Biochemist: Our target is an HPt domain-containing protein from Geoalkalibacter, and the binder is a nanobody. Where does it sit?

Target sequence: MSSNTLPPPVDLTDLIEDLGSQKSVISSLIEQFNIDCPRYVRTLNEAICQKDGAKIEKTAHSMKSLLGIFQALQAYALAEEVEQRGRENKFEGIDALAVELNQEVERVQTYLARF

Starting nanobody: QVQLVESGGGSVQAGGSLRLSCAASGNTSNIFIMGWFRQAPGKEREGVAALIWDASWKYYADSVKGRFTVSLDNAKNTVYLQMNSLKPEDTALYYCAAFALYVSRSLKSHRIDAYWGQGTQVTVSA

Structure prediction before any mutation:
Amino acid sequence: MSSNTLPPPVDLTDLIEDLGSQKSVISSLIEQFNIDCPRYVRTLNEAICQKDGAKIEKTAHSMKSLLGIFQALQAYALAEEVEQRGRENKFEGIDALAVELNQEVERVQTYLARF
Amino acid sequence: QVQLVESGGGSVQAGGSLRLSCAASGNTSNIFIMGWFRQAPGKEREGVAALIWDASWKYYADSVKGRFTVSLDNAKNTVYLQMNSLKPEDTALYYCAAFALYVSRSLKSHRIDAYWGQGTQVTVSA
Repeated sequence: MSSNTLPPPVDLTDLIEDLGSQKSVISSLIEQFNIDCPRYVRTLNEAICQKDGAKIEKTAHSMKSLLGIFQALQAYALAEEVEQRGRENKFEGIDALAVELNQEVERVQTYLARF
Repeated sequence: QVQLVESGGGSVQAGGSLRLSCAASGNTSNIFIMGWFRQAPGKEREGVAALIWDASWKYYADSVKGRFTVSLDNAKNTVYLQMNSLKPEDTALYYCAAFALYVSRSLKSHRIDAYWGQGTQVTVSA
């Protein structure tokens, strides 16, 4: 399995159908994502270091909201798993999940930069 | 299903104020954006103001910045549009809209559904 079989990091079909004539709304959403996501990644990493399950859950939940806007399914699924682990205070392997999530968020940001 | 009930439209002289309300009911747990759009006769619908449901992001069209304020009352599932310093150019049918995200992992699918109110008329006379 190689990187050329990876699905696209986002699916903008519905967003464009619903808001496509509103380019300034879409641009504003992308701008907010670029501001908030690095902050959420830092907060998540800190919460994992502290083994703060509630903060892990809350931060991952906020990331899901932003990722859902762009239908970033792969990043959304990783954030959802991190959220569940925070809710259950299950920290085994959560560092590796957070690395995967950050990598997928970076793919999303790179894709959205072309807008 | 999400139902949107708008109120607060009407007629006012230039320089006046109006406050629009939009109450959401039904299956509201998946709403992530609510906002206001407007359409004048013969024009395309345009976004006026919107927010993400937790109010962390707000959008305003350039033509209304500094005059309009969008806000959310989470307890009432209600979004407001405070319109100050109204101009004749603000005359339009104002629609409330809500956007909900649905993710079905069993079907490996997702979509955004849009829900629209019936619209409320705002008329600003010179």

Structural biologist: On a mostly helical surface, where hydrophobic target residues such as Leu19, Leu29 and Ile69 lie among polar and acidic ones. All three CDR loops and part of the framework touch it. Numbering is sequential along each chain, with no antibody scheme. The structures and binding outcomes are all computed estimates, and none has been measured.

Biochemist: What happens with Ile33 to Asp and Tyr59 to Ser in the nanobody?

Structural biologist: Together they give a predicted loss. Ile33 in CDR1 rests on target Leu29, while Tyr59 in CDR2 lies against target Ser24 and Val25 and hydrogen-bonds to that serine. The variant cannot be placed reliably. A charge beside leucine or the missing ring could each be responsible.

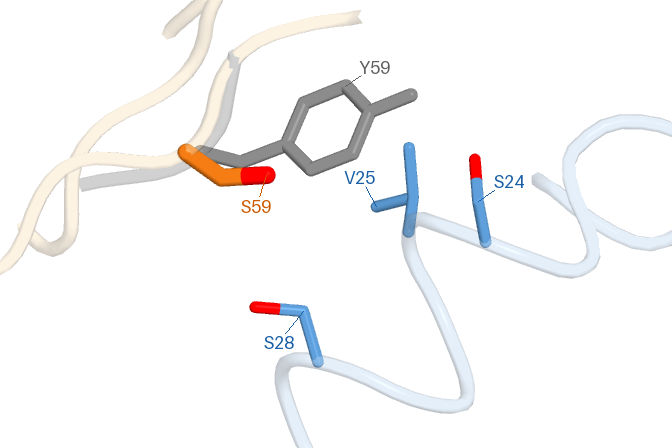
Tyr59 to Ser, overlaid on the earlier pose near target Ser24, Val25 and Ser28, with the old side chain gray, the new one orange and target residues blue. Only one of the repeated predictions is pictured each time, with dashes for its possible hydrogen bonds; the text goes by what most predictions agree on, which may be fewer bonds.

Biochemist: And Phe99 to Ile?

Structural biologist: That is also a predicted loss. Phe99 in CDR3 covers target Asp18 and Leu19. The variant's pose is uncertain, but a smaller, branched side chain may not replace the broad ring.

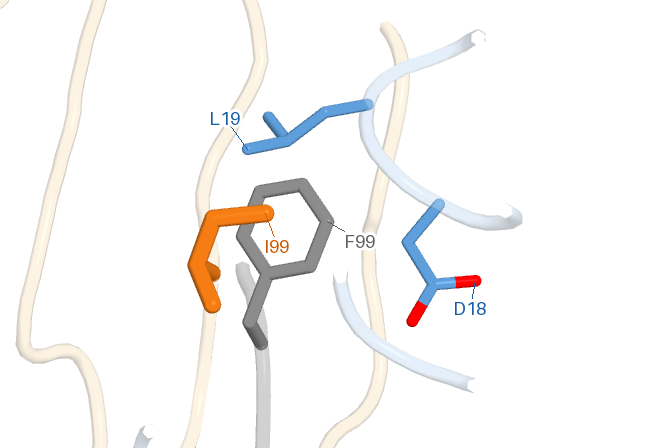
Phe99 to Ile beside target Asp18 and Leu19.

Biochemist: What about Arg111 to His?

Structural biologist: The prediction is essentially unchanged. Either side chain at this CDR3 position only grazes target Asp14 and Gln71, so little seems to depend on it. The starting design remains the current lead.

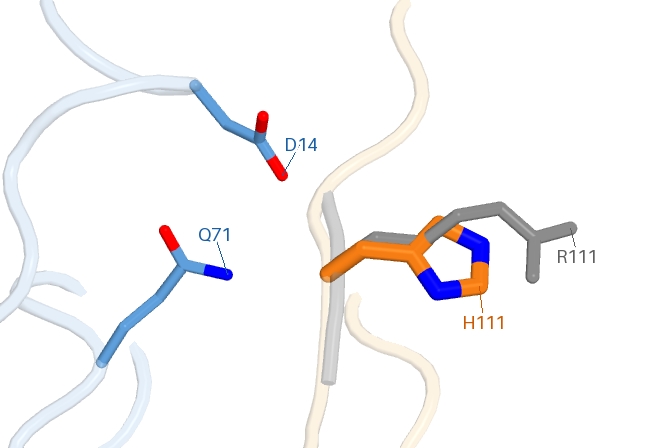
Arg111 to His near target Asp14 and Gln71.

Biochemist: How does Tyr59 to Leu fare?

Structural biologist: It brings a predicted loss, with no dependable pose. Leucine is hydrophobic but has neither the ring nor the hydroxyl, which suggests that target Ser24 and Val25 need more than a greasy neighbour.

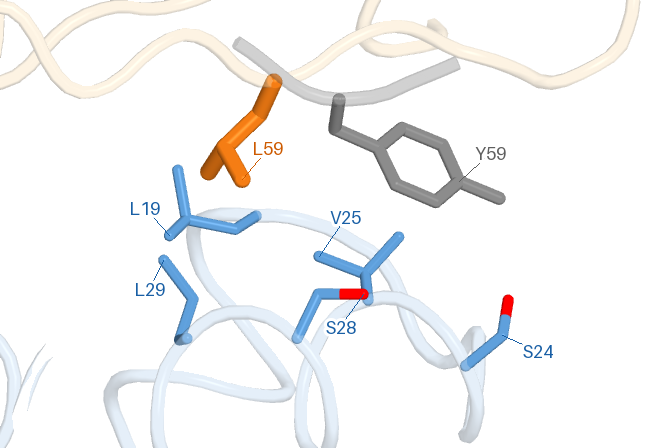
Tyr59 to Leu with target Ser24, Val25, Ser28 and Leu29.

Biochemist: Suppose we combine Phe99 to Leu with His110 to Tyr?

Structural biologist: The result is a predicted loss. The ring over target Asp18 and Leu19 goes, and a larger one replaces His110, which touches target Gln71 and Leu73 from CDR3. The new contacts are uncertain, and neither edit can be blamed individually.

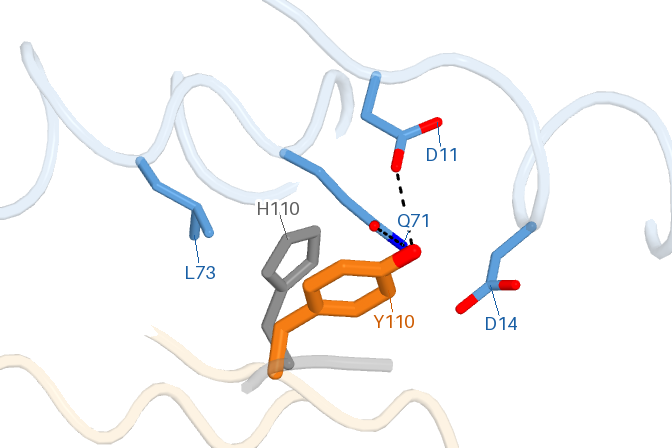
His110 to Tyr near target Asp11, Asp14, Gln71 and Leu73.

Biochemist: What does Trp57 to Tyr do?

Structural biologist: It leads to a predicted loss. Trp57 in CDR2 spans target Val25, Ser28, Leu29 and Gln32, and hydrogen-bonds to that serine. There is no trustworthy pose for tyrosine, but its smaller ring probably cannot supply the same coverage and bonding geometry.

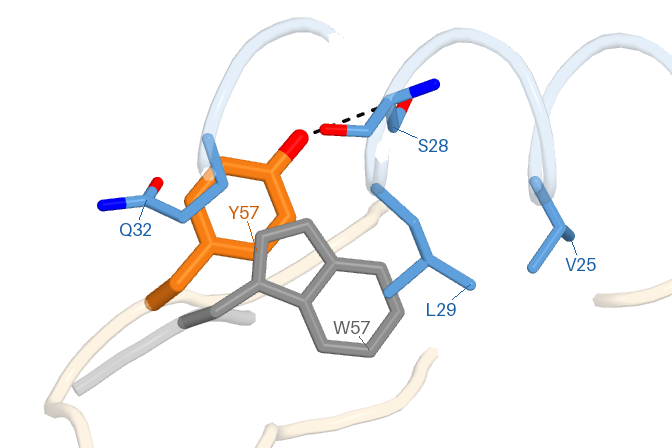
Trp57 to Tyr against target Val25, Ser28, Leu29 and Gln32.

Biochemist: And Trp57 to Glu?

Structural biologist: Again a predicted loss, with the placement unresolved. Glutamate removes the aromatic surface and would bring a charge near target Val25 and Leu29, probably a poor match. The current lead is still the starting design.

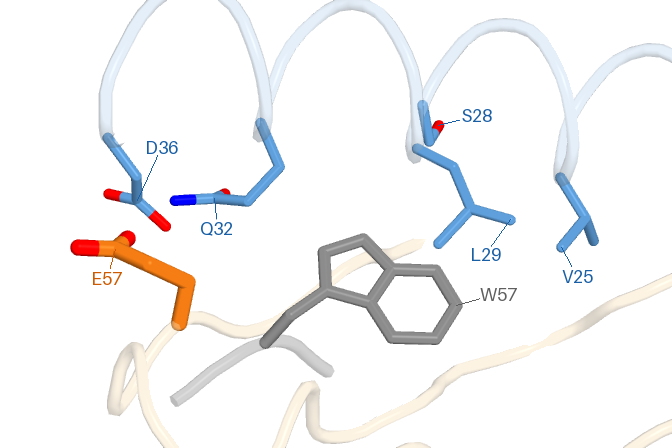
Trp57 to Glu with target Val25, Ser28, Leu29, Gln32 and Asp36.

Biochemist: What comes of Ala55 to Leu?

Structural biologist: A predicted gain, and this variant becomes the current lead. Alanine at this CDR2 position makes no lasting contact, whereas leucine reaches target Ser62 and Leu66, plausibly burying more hydrophobic surface. Elsewhere, binder His110 picks up packing and a hydrogen bond with target Asp11.

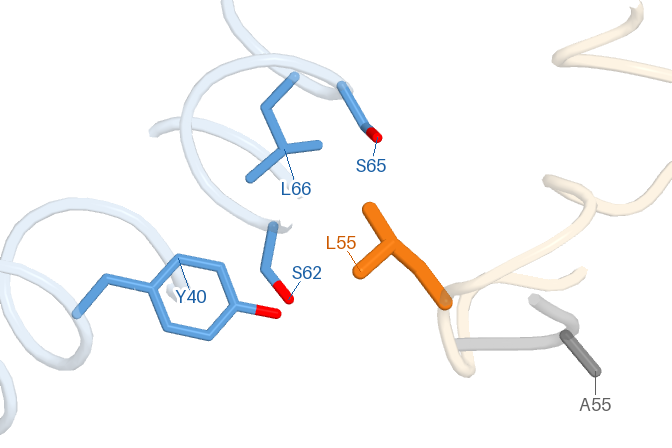
Ala55 to Leu, with the old binder overlaid on the new pose, near target Tyr40, Ser62, Ser65 and Leu66.

Biochemist: How about His110 to Leu?

Structural biologist: This yields a predicted gain and is carried forward. Histidine hydrogen-bonds to target Asp11 and Gln71. Leucine gives up target Asp11, but still touches target Gln71 and Leu73, has a backbone hydrogen bond to that glutamine, and adds target Tyr76. Nonpolar packing seems to suit this patch better than histidine's polar contacts.

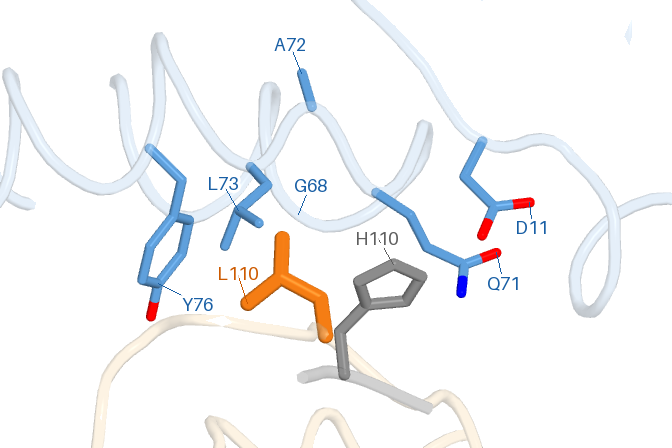
His110 to Leu among target Asp11, Gln71, Leu73 and Tyr76.

Biochemist: What happens with Phe32 to Tyr?

Structural biologist: It comes out as a predicted loss. Both rings at this CDR1 position lean on target Ile69, so the contacts do not explain the difference. The added hydroxyl may be poorly accommodated.

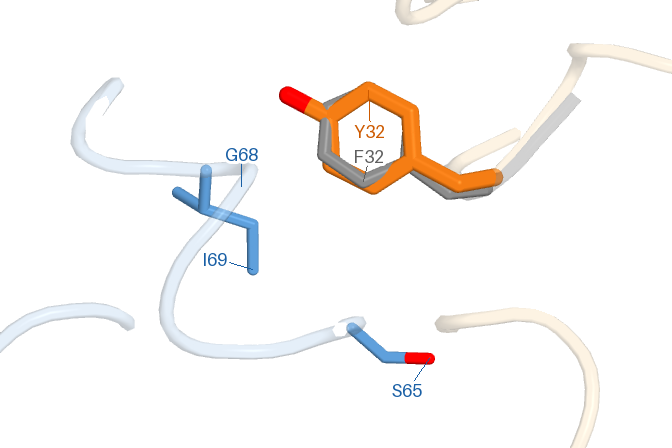
Phe32 to Tyr beside target Ser65, Gly68 and Ile69.

Biochemist: And Phe32 to Leu?

Structural biologist: That produces a predicted gain and joins the current lead. Leucine keeps target Ile69 and also meets target Ser65 and Gly68, although binder Ile112 stops packing against target Asp14. A smaller aliphatic side chain may settle closer to this helix than either ring.

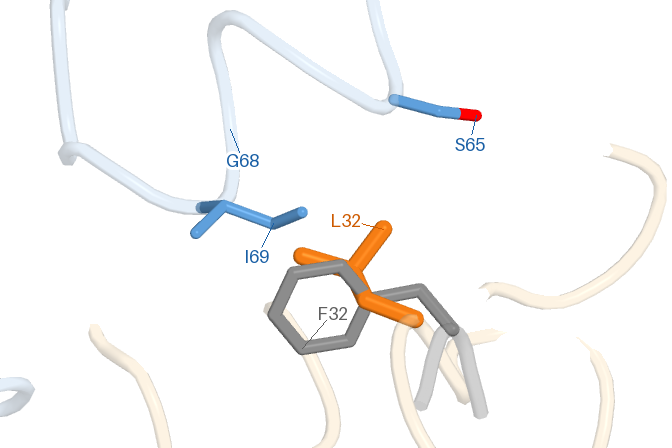
Phe32 to Leu beside target Ser65, Gly68 and Ile69.

Biochemist: What about Asn30 to Gly together with Ile112 to Leu?

Structural biologist: The pair gives a predicted gain, and both are kept. Position 30 in CDR1 has no stable contact before or after. In CDR3, position 112 trades target Ile69 for target Leu15, keeping its contact with target Gln71 and its backbone hydrogen bond to target Asp14. Leucine may fit better, or glycine may ease the shape of CDR1, but their effects cannot be separated.

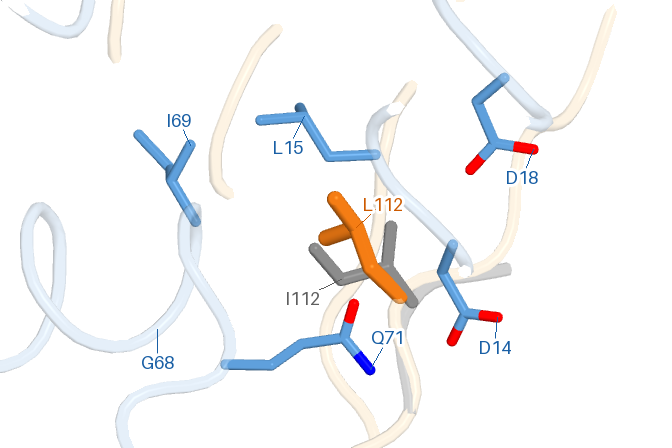
Ile112 to Leu among target Asp14, Leu15, Ile69 and Gln71.

Biochemist: How do Leu55 to Glu and Trp57 to Arg fare together?

Structural biologist: They cause a large predicted loss. Glu55 lets go of target Ser62 and Leu66. Arg57 retains target Gln32 and forms a salt bridge with target Asp36, but abandons target Ser28 and Leu29. Binder Tyr59 also loses its packing against target Ser24, and binder Arg105 its salt bridge with target Glu80. The new charge pair apparently cannot repay so much lost contact.

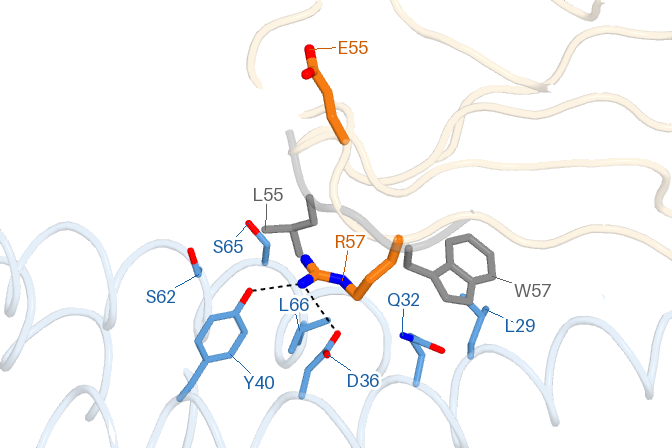
Leu55 to Glu and Trp57 to Arg near target Leu29, Gln32, Asp36, Ser62 and Leu66.

Biochemist: And Tyr102 to Arg with Ser106 to Asp?

Structural biologist: Predicted binding stays about level, so the current lead stands. Neither CDR3 position holds on to the target, before or after. A salt bridge appears between binder Arg111 and target Asp14 while the one between binder Arg105 and target Glu80 disappears, perhaps an even trade.

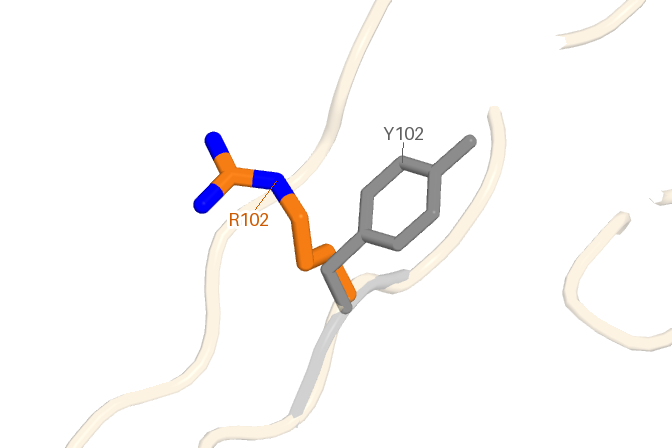
Tyr102 to Arg, with no target residue close enough to draw.

Biochemist: What does Tyr59 to Leu do in the current lead?

Structural biologist: Here the predicted loss is large. Leucine touches target Leu29 instead of target Ser24 and Val25, and tyrosine's hydrogen bond is gone. Binder Trp57 also loses target Ser28, and binder Ile52 loses target Leu29. A new hydrogen bond from binder Asp54 to target Ser65 does not make up for this. Tyrosine probably helps position its CDR2 neighbours as well as making its own contacts.

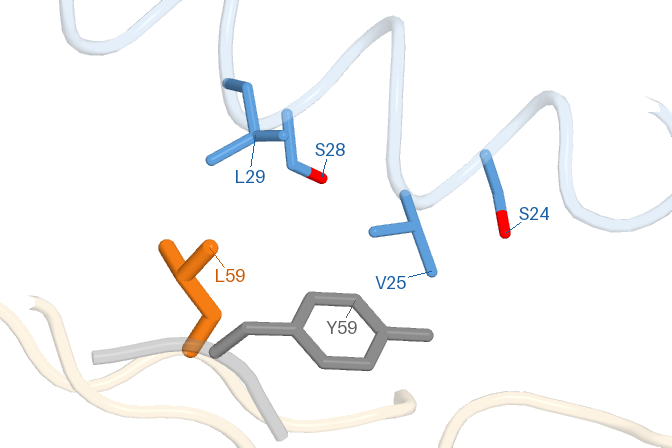
Tyr59 to Leu against target Ser24, Val25, Ser28 and Leu29.

Biochemist: What about Leu101 to Gly plus Leu110 to Val?

Structural biologist: That variant shows a predicted loss and is set aside. Leu101 in CDR3 lies against target Gly68 and Tyr76, and glycine holds neither. Val110 keeps the contacts of Leu110 and adds target Gly68. This points toward the missing side chain at 101, or a looser loop, though neither edit is tested alone.

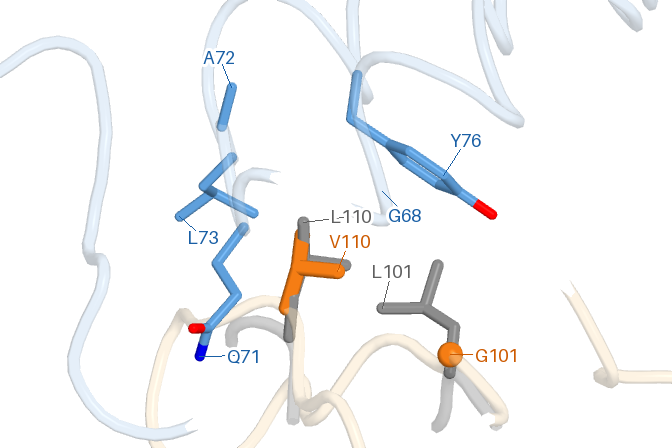
Leu101 to Gly and Leu110 to Val near target Gly68, Gln71, Leu73 and Tyr76.

Biochemist: Which design comes out best overall?

Structural biologist: The one carrying Asn30 to Gly, Phe32 to Leu, Ala55 to Leu, His110 to Leu and Ile112 to Leu. It shows a large predicted gain over the start, and its interface is modelled with confidence.

Final nanobody: QVQLVESGGGSVQAGGSLRLSCAASGNTSGILIMGWFRQAPGKEREGVAALIWDLSWKYYADSVKGRFTVSLDNAKNTVYLQMNSLKPEDTALYYCAAFALYVSRSLKSLRLDAYWGQGTQVTVSA

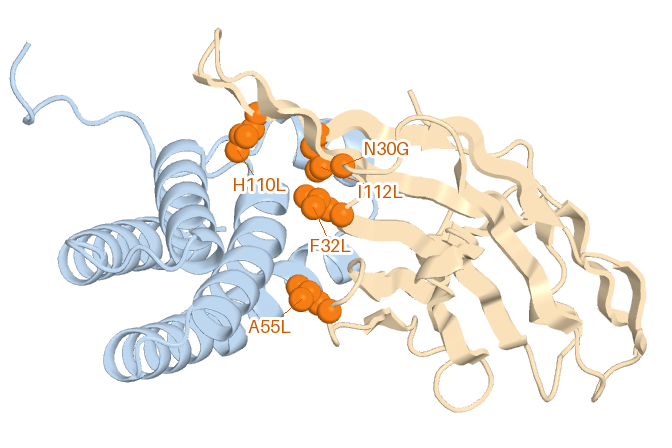
The whole final complex, with the target pale blue, the binder pale orange and side chains that differ from the start as orange spheres.

Biochemist: So what does this target want from a binder?

Structural biologist: The predictions favor aromatic anchors supported by leucines. The binder's anchors are Trp57 at target Ser28, Leu29 and Gln32, Tyr59 at target Ser24 and Val25, and Phe99 at target Asp18 and Leu19. The tryptophan and tyrosine combine broad packing with hydrogen bonds to the serines.

Leucine is favored at binder position 32 against target Ser65, Gly68 and Ile69, at 55 against target Ser62 and Leu66, and at 110 against target Leu73 and Tyr76. Binder Leu101, Leu112 and Gly30 are supported only by paired edits. The model also retains framework backbone hydrogen bonds to target Gln22 and the salt bridge from binder Arg105 to target Glu80, though no edit probes them directly.

The predictions argue against replacing the anchors, placing phenylalanine or tyrosine at binder position 32, or trading hydrophobic packing for charge, even where a salt bridge can form.